# A two-helix minibinder against aspartate kinase

The target, aspartate kinase: MKDYHKIKISGTIESRGLVLISVLGVTDRPGIAGEILSYMGENNINIEYITESGNIDNSADITFCISRDDLDRAEKLIREIAEKVKAKDIKIYPGAAIIGVYGPHFREKPAIAGRLCRALGREGINILSISTSISTVSCVIDDENFARAQRAIKKVFLLPE

The starting binder, 63 residues long: SNGMTIEEQMEELARVIRSLQRRLRKAEDEKKKSKRTRREIKSLRQQIQQGLFELDELMRMAQ

Folding the sequences together gives this model.
Amino acid sequence: MKDYHKIKISGTIESRGLVLISVLGVTDRPGIAGEILSYMGENNINIEYITESGNIDNSADITFCISRDDLDRAEKLIREIAEKVKAKDIKIYPGAAIIGVYGPHFREKPAIAGRLCRALGREGINILSISTSISTVSCVIDDENFARAQRAIKKVFLLPE
Amino acid sequence: SNGMTIEEQMEELARVIRSLQRRLRKAEDEKKKSKRTRREIKSLRQQIQQGLFELDELMRMAQ
Repeated sequence: MKDYHKIKISGTIESRGLVLISVLGVTDRPGIAGEILSYMGENNINIEYITESGNIDNSADITFCISRDDLDRAEKLIREIAEKVKAKDIKIYPGAAIIGVYGPHFREKPAIAGRLCRALGREGINILSISTSISTVSCVIDDENFARAQRAIKKVFLLPE
Repeated sequence: SNGMTIEEQMEELARVIRSLQRRLRKAEDEKKKSKRTRREIKSLRQQIQQGLFELDELMRMAQ
């Protein structure tokens, strides 16, 4: 019925069993996200998603995802980083997942991101964080909504196979 | 690349990423996971992340 209106993509981005961590009110400086990535990587903790946003007061918030399996080990490291960068607070969202799309046609990125966000919104799925690159759009959502998000994507995007 | 266009390279990379994702899903579906399986999951996630980064790099080169 509406399959010929679907946007062709190269694949989906799917990661479950995550926690979303926000390091809030860090003094904004070049390379702060890279410091977090390097510190966690040196301790064998993979960051599945990371974004940085600036605040009016020249502080920044760093938001990232790790596997829930790494949380106990990472909690000490996160507190160490937060002290080193003088963060004002740390927030943990314990049941997160990533749902997204990738493809070489994303030169029309506003249309792709809008279509993904609208598809999730029609299902009542709140987006906790979103990030885009040249070829990707990634949304962090509550893990409970992952299966519904997958079905929503299939209504809008044409998957290869 | 063996004479492939950037578009062809991106399509090949996307196919590799999808293959890694299928392996990851299979490993994640195991009910009890050994240390070997947990290491495989971690490695596959890293390879997928690297593949997506490379896809961005190929697209940037096409501009």

The binder lays two helices across a patch of strands and loops. Helix 1 follows the target strand from S10 to E14, while helix 2 runs from the polar residues around target N46 and E48 to the loop at S133, I134 and S135. Both helices reach target Y102 and P104.

Nothing here comes from a binding experiment: every structure and outcome is a prediction. Each round mutates the best design so far, the incumbent, and is judged against it.

## The rim and target Y102

Round 1 makes K42R, and the model finds binding about as likely as before. The lysine hydrogen-bonds to the backbone of target N44 but sits near the like charge of target R73. Arginine holds no steady contact, so losing a good interaction may offset escaping a bad one. K42 stays.

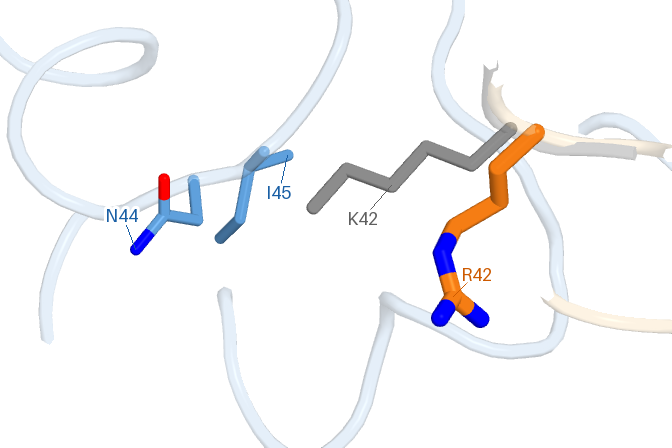
K42R near target N44 and I45, with the old side chain gray, the new one orange and target residues blue. In every panel, a dashed line is a polar contact in that particular model; the description keeps to bonds found in a majority of the models.

Round 2 pairs R18Q with R60M, giving a design the model rates less likely to bind. On helix 1, glutamine keeps the hydrogen bond to the backbone of target S10 but loses arginine's contact with target P160. On helix 2, methionine touches target I134 as arginine did. The lost contact may matter, though neither mutation is tested alone.

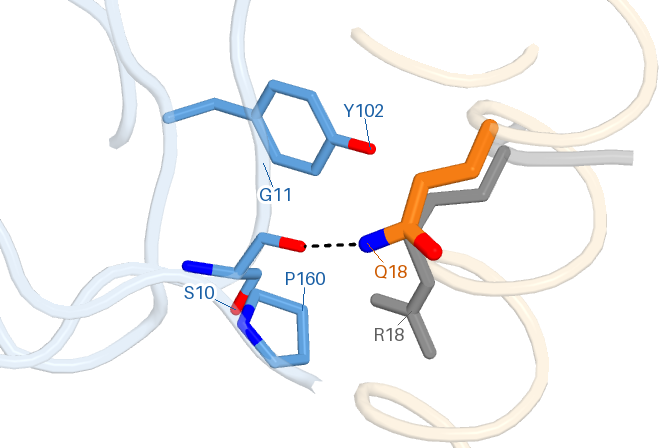
R18Q beside target S10, G11, Y102 and P160.

In round 3, I17Y makes predicted binding far less likely. The isoleucine on helix 1 rests against target Y102, and with tyrosine the model cannot place the binder reliably. A large ring may simply not fit there.

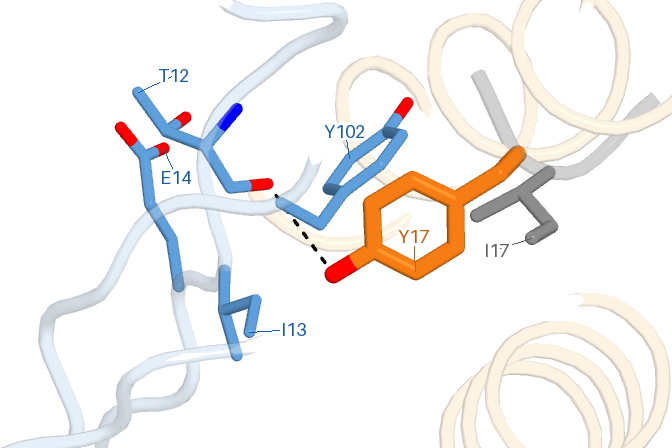
I17Y with target T12, I13, E14 and Y102.

## The loops at target P104 and S135

Round 4, M59L, leaves the modelled chance of binding about the same. Near the end of helix 2, leucine keeps methionine's contacts with target P104 and I134, adds target S135, and hydrogen-bonds through its backbone to target R107. The additions bring no evident benefit, and the starting design remains the incumbent.

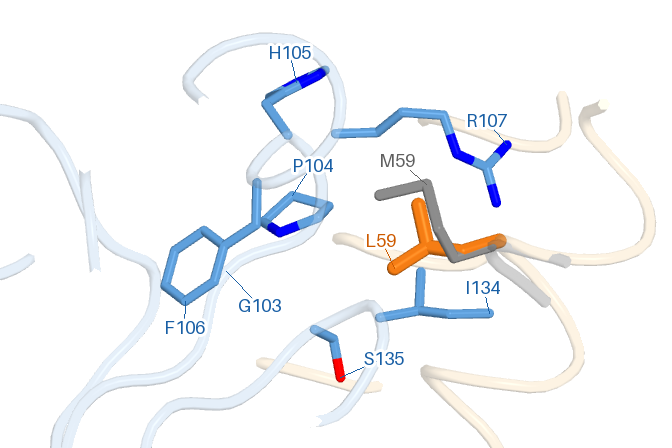
M59L among target P104, R107, I134 and S135.

With D56Q in round 5, the design is less likely to bind, by the model. The aspartate on helix 2 hydrogen-bonds to target S133 and to both the side chain and backbone of S135. The glutamine variant has no dependable placement, which suggests that this loop suits a shorter polar group.

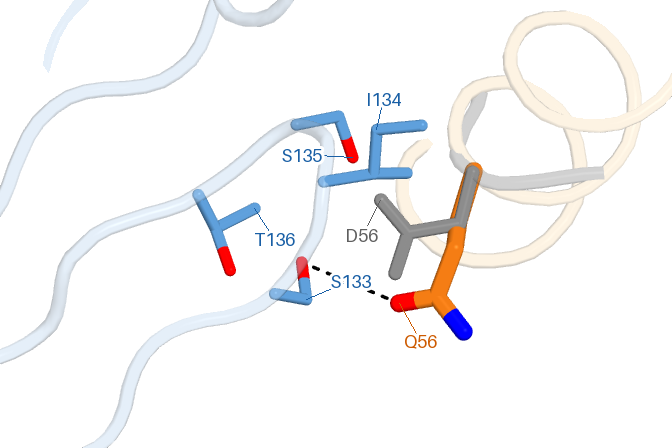
D56Q facing target S133, I134, S135 and T136.

Round 6 combines A14P and M59T, and the model judges binding more likely. On helix 1, alanine only grazes target S10 and Y102, whereas proline settles against S10. Threonine keeps the contacts with target P104 and I134, and binder L55 now reaches target G103. Proline usually strains a helix, and this round cannot divide the credit. Both mutations carry forward.

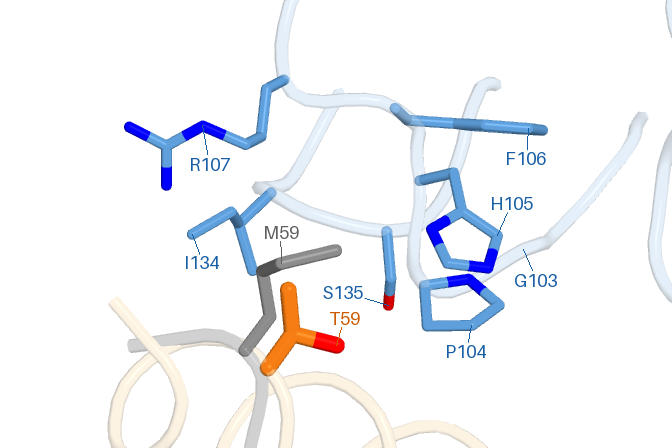
M59T near target P104, R107, I134 and S135.

Round 7 tries L55F, which is far more likely to bind, by the model, and becomes the incumbent. The leucine on helix 2 already touches target Y102, G103, P104 and S135. Phenylalanine keeps them all and extends to target S10; its broad ring plausibly covers this tyrosine, glycine and proline surface better. Nearby, binder P14 gains target Y102 and binder T59 gains target S135, while binder D56 leaves target I134.

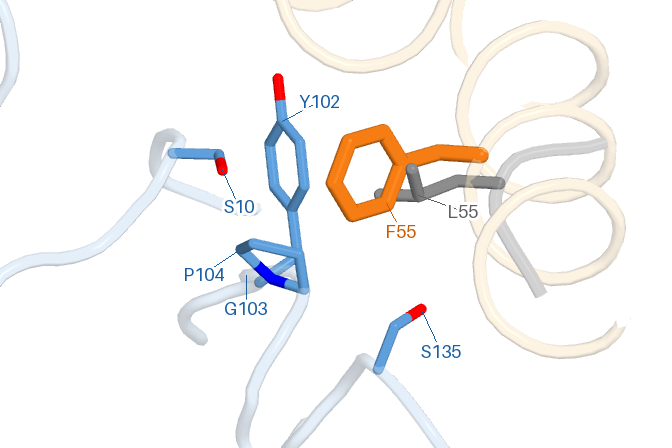
L55F with target S10, Y102, G103, P104 and S135.

Round 8 restores methionine with T59M, and predicted binding becomes less likely. Both residues touch target P104, I134 and S135, and binder R60 even gains contact with I134, so the contacts offer no explanation. The reversal does show that threonine contributes in this design, and T59 stays.

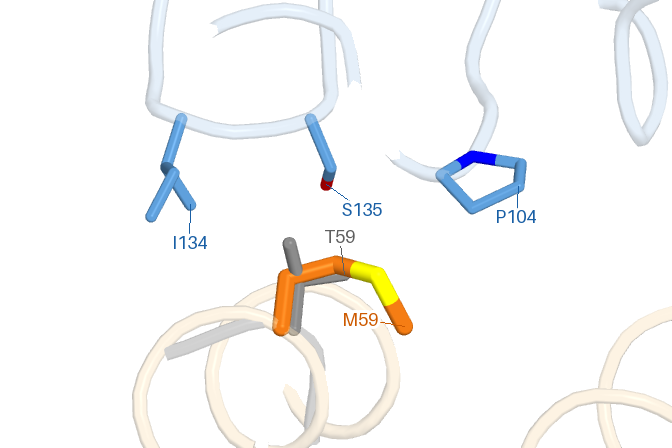
T59M beside target P104, I134 and S135.

## Along helix 2, from target N46 to Y102

Q46R, in round 9, leaves the design far less likely to bind in the model. Either side chain only brushes target N46, but the neighbors change. Binder Q49 loses its hydrogen bond to N46, and binder K42 trades its bond to the target N44 backbone for a salt bridge with target D70. Arginine may unsettle this polar patch, despite contacts gained by binder R45 and D56.

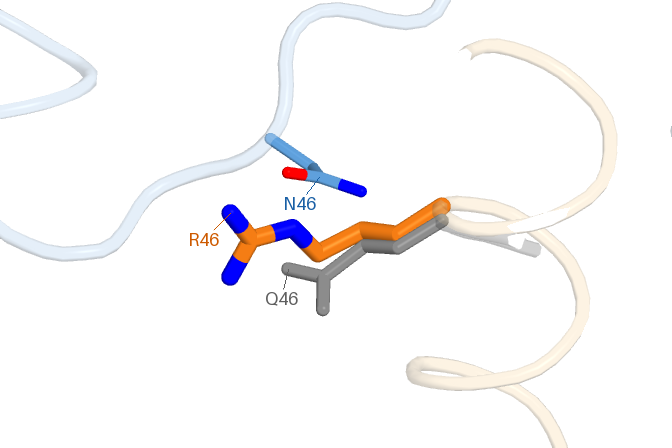
Q46R next to target N46.

Round 10 makes R45K and F55L together, and the model rates binding far less likely. Lysine keeps the salt bridge to target E48 but drops the hydrogen bond to the target R16 backbone. Leucine retains only target S135 from the surface the ring covered, and the whole binder shifts. Round 7 makes the missing ring the likelier cause, though R45K may contribute.

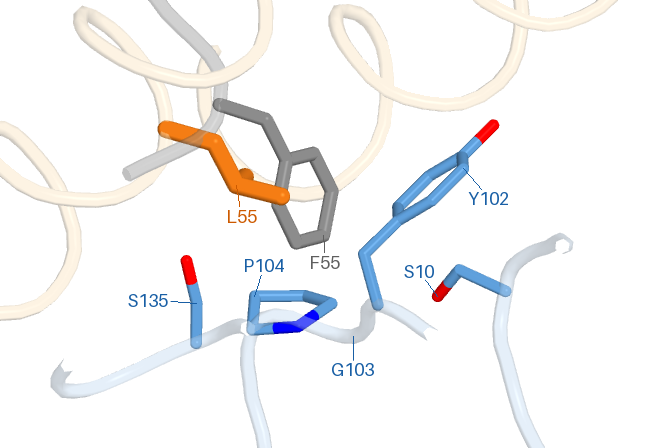
F55L with target S10, Y102, G103, P104 and S135.

## The strand at target E14 and the polar contacts of helix 2

Round 11 introduces R25N on helix 1, making a design that is more likely to bind, by the model, and takes over as incumbent. A salt bridge to target E14 becomes a hydrogen bond, and the asparagine's backbone bonds to target R16. Binder Q21 moves its hydrogen bond from the backbone of target T12 to that of E14, and binder R18 gains target G11. The shorter side chain may seat the helix better along the strand, even though binder K42 and R45 lose bonds to target N44 and E48.

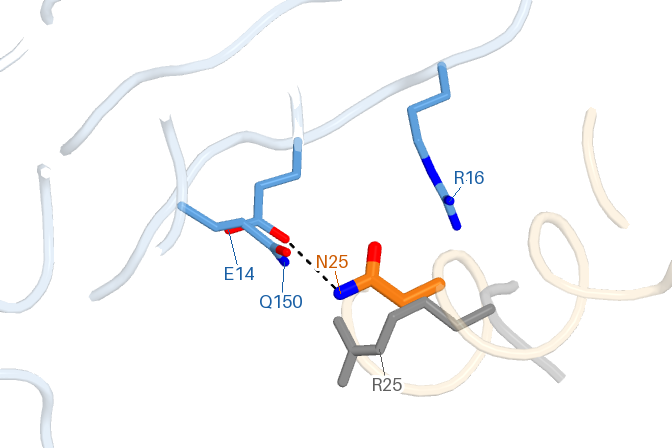
R25N near target E14, R16 and Q150.

D56N and T59V follow in round 12, with little change in the predicted likelihood of binding. Asparagine keeps the side-chain hydrogen bonds to target S133 and S135 but loses the one to the S135 backbone. Valine holds target P104 and I134 and lets go of S135. Both mutations preserve shape, which may matter more here than charge or a hydroxyl. Neither is kept.

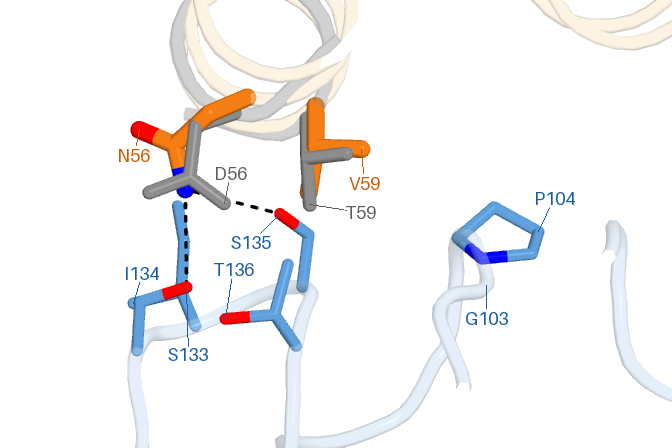
D56N and T59V with target P104, S133, I134 and S135.

Round 13 tests I17M with R38K, and by the model the pair is about as likely to bind as the incumbent, which stays. Flexible methionine lies against target Y102 as isoleucine does. On helix 2, lysine still touches target D69 but lacks arginine's salt bridge, with no apparent net cost.

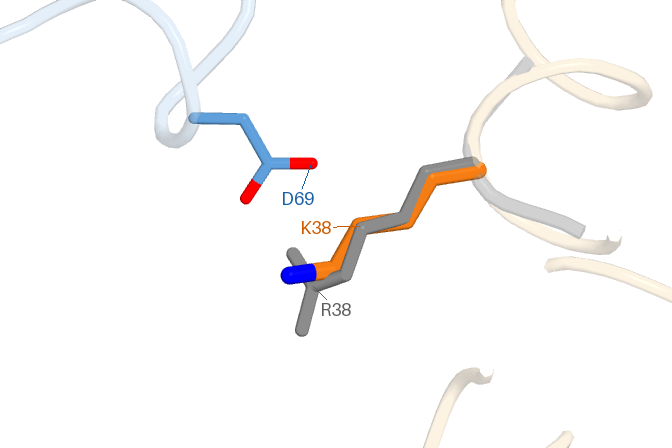
R38K beside target D69.

In round 14, Q49H makes binding neither clearly more nor less likely in the model. Glutamine hydrogen-bonds to the backbone of target I47 and E48 and to the E48 side chain. Histidine keeps the side-chain bond and leans against E48, perhaps compensating for the lost backbone bonds. Q49 remains.

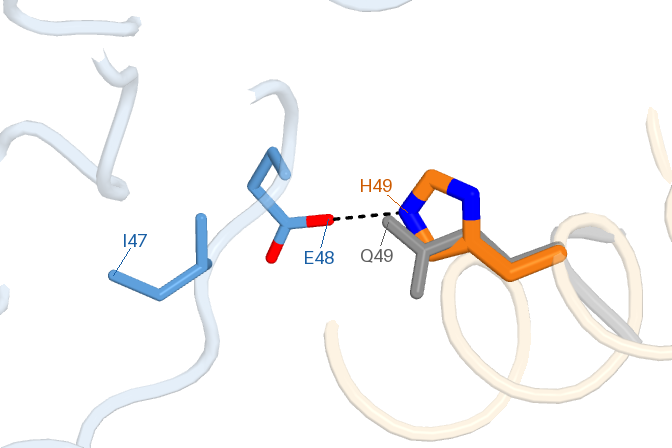
Q49H with target I47 and E48.

Round 15 brings R38K and K42Q, and the predicted chance of binding hardly moves. This time lysine keeps the salt bridge with target D69. Glutamine rests on target N46, where binder K42 only skimmed target N44 and N46. This edge seems tolerant of similar polar residues, and the incumbent stands.

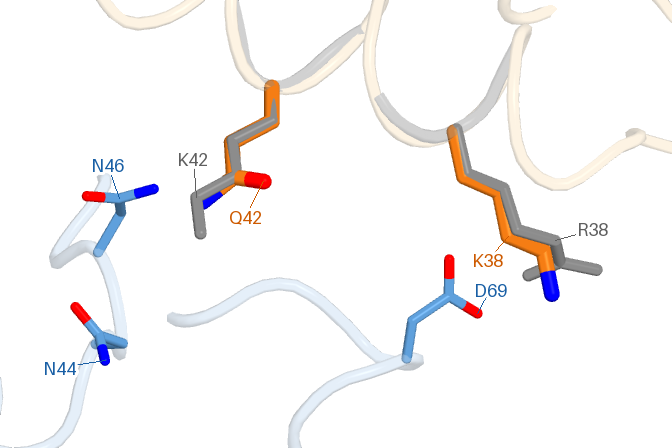
K42Q and R38K near target N44, N46 and D69.

Round 16 couples Q21Y with D56N, and the model finds binding far less likely. Tyrosine keeps glutamine's contacts with target E14, but binder N25 loses its bonds to target E14 and R16, and binder R18 leaves target G11. Asparagine again loses the bond to the target S135 backbone. Since D56N was tolerated alongside T59V, a bulky ring disturbing helix 1 is the likelier explanation, though Q21Y is never tested alone.

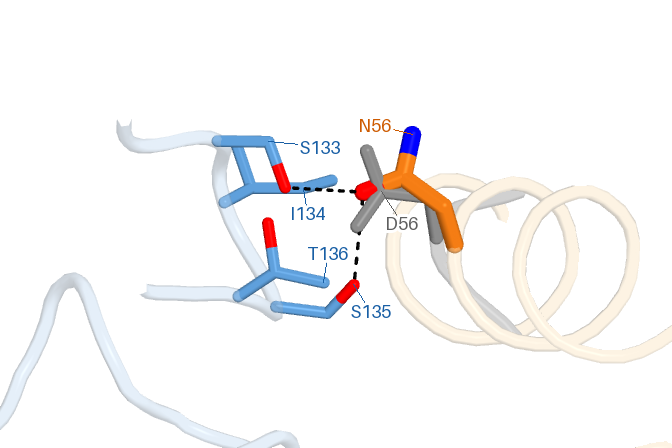
D56N facing target S133, I134, S135 and T136.

After R45S in round 17, modelled binding is about equally likely. Arginine hydrogen-bonds to target S15 and the R16 backbone and lies against target E48, while serine scarcely reaches target N46 and E48. Binder K42 regains its bond to target N44, but binder E28 and Q46 lose contacts. Why these losses cost so little is unclear. R45 is retained.

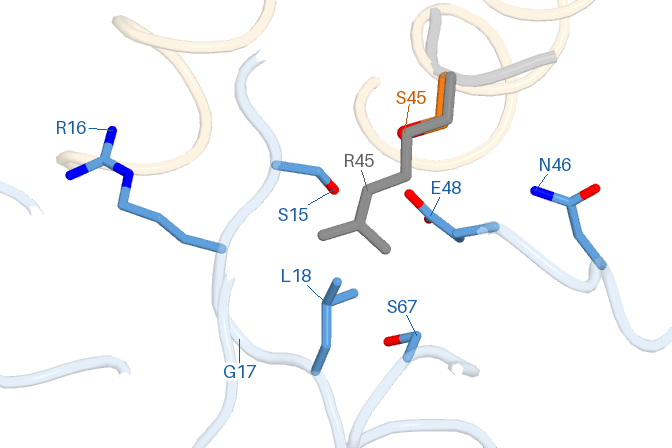
R45S among target S15, R16, N46 and E48.

## Around target Y102 and D69

Round 18, I17L, makes no real difference to the predicted likelihood of binding, so isoleucine stays. Leucine meets target Y102 just as isoleucine and methionine do. The position appears to accept various medium-sized nonpolar side chains.

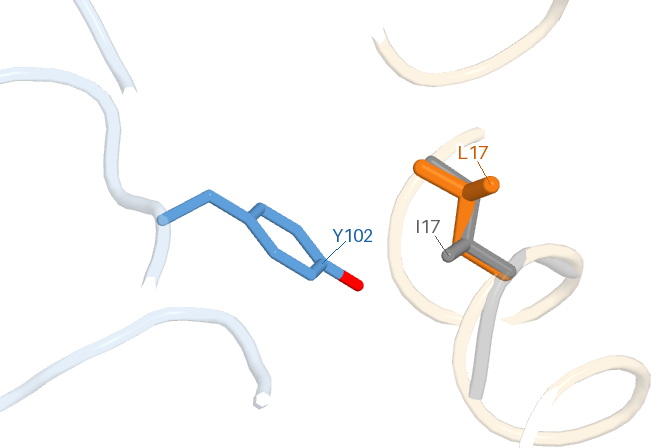
I17L against target Y102.

Round 19 joins R38E to F55Y, and the result is less likely to bind, by the model. Glutamate replaces the salt bridge to target D69 with a close approach of negative charges. Tyrosine keeps the ring's contacts and adds a hydrogen bond to target S10. Charge repulsion is a plausible cause, but a cost from burying the hydroxyl cannot be excluded.

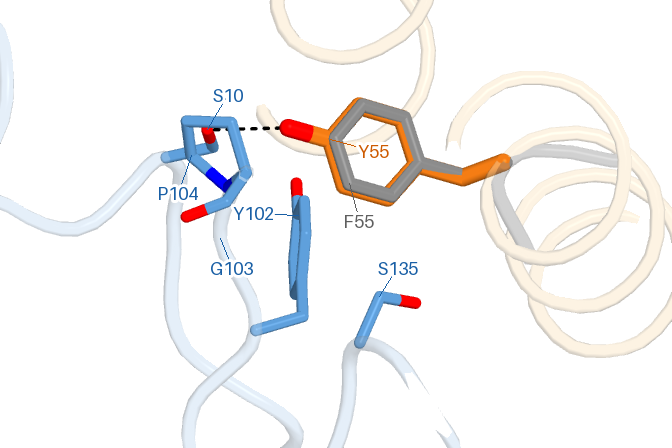
F55Y with target S10, Y102, G103, P104 and S135.

## The whole interface

The best design overall carries A14P, R25N, L55F and M59T, and the model rates it far more likely to bind than the start.

Its sequence: SNGMTIEEQMEELPRVIRSLQRRLNKAEDEKKKSKRTRREIKSLRQQIQQGLFEFDELTRMAQ

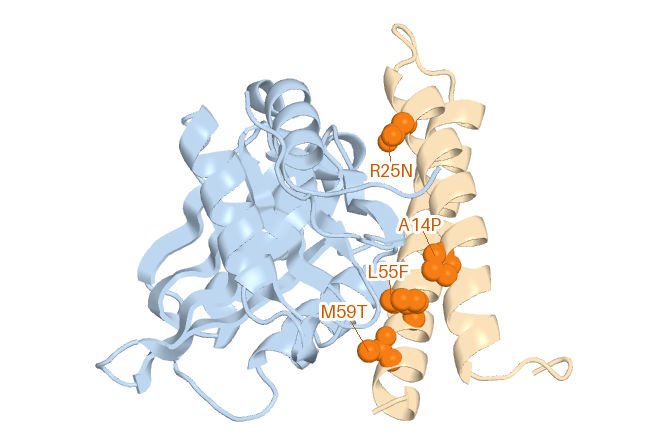
The final complex, with the target pale blue, the binder pale orange and side chains that differ from the start as orange spheres.

The predictions favor a nonpolar center over target Y102, G103 and P104. Phenylalanine at binder position 55 is the clearest gain, accompanied by a medium-sized nonpolar residue at 17 and by L52, which was never varied. At 59 they prefer compact threonine to methionine. Proline at 14 is compatible, though its own contribution is unknown.

Around that center, they favor short hydrogen-bonding side chains: asparagine at 25 for target E14, and aspartate at 56 for target S133 and S135, where asparagine is tolerated alongside valine at 59. Binder positions 42, 45 and 49 accept some other polar residues, and 38 appears to suit either positive residue opposite target D69.

The predictions argue against tyrosine at 17, arginine at 46, glutamine at 56 and a return to leucine at 55. Tyrosine at 21, glutamate at 38 and glutamine at 18 also look best avoided, with less certainty because each came with another mutation.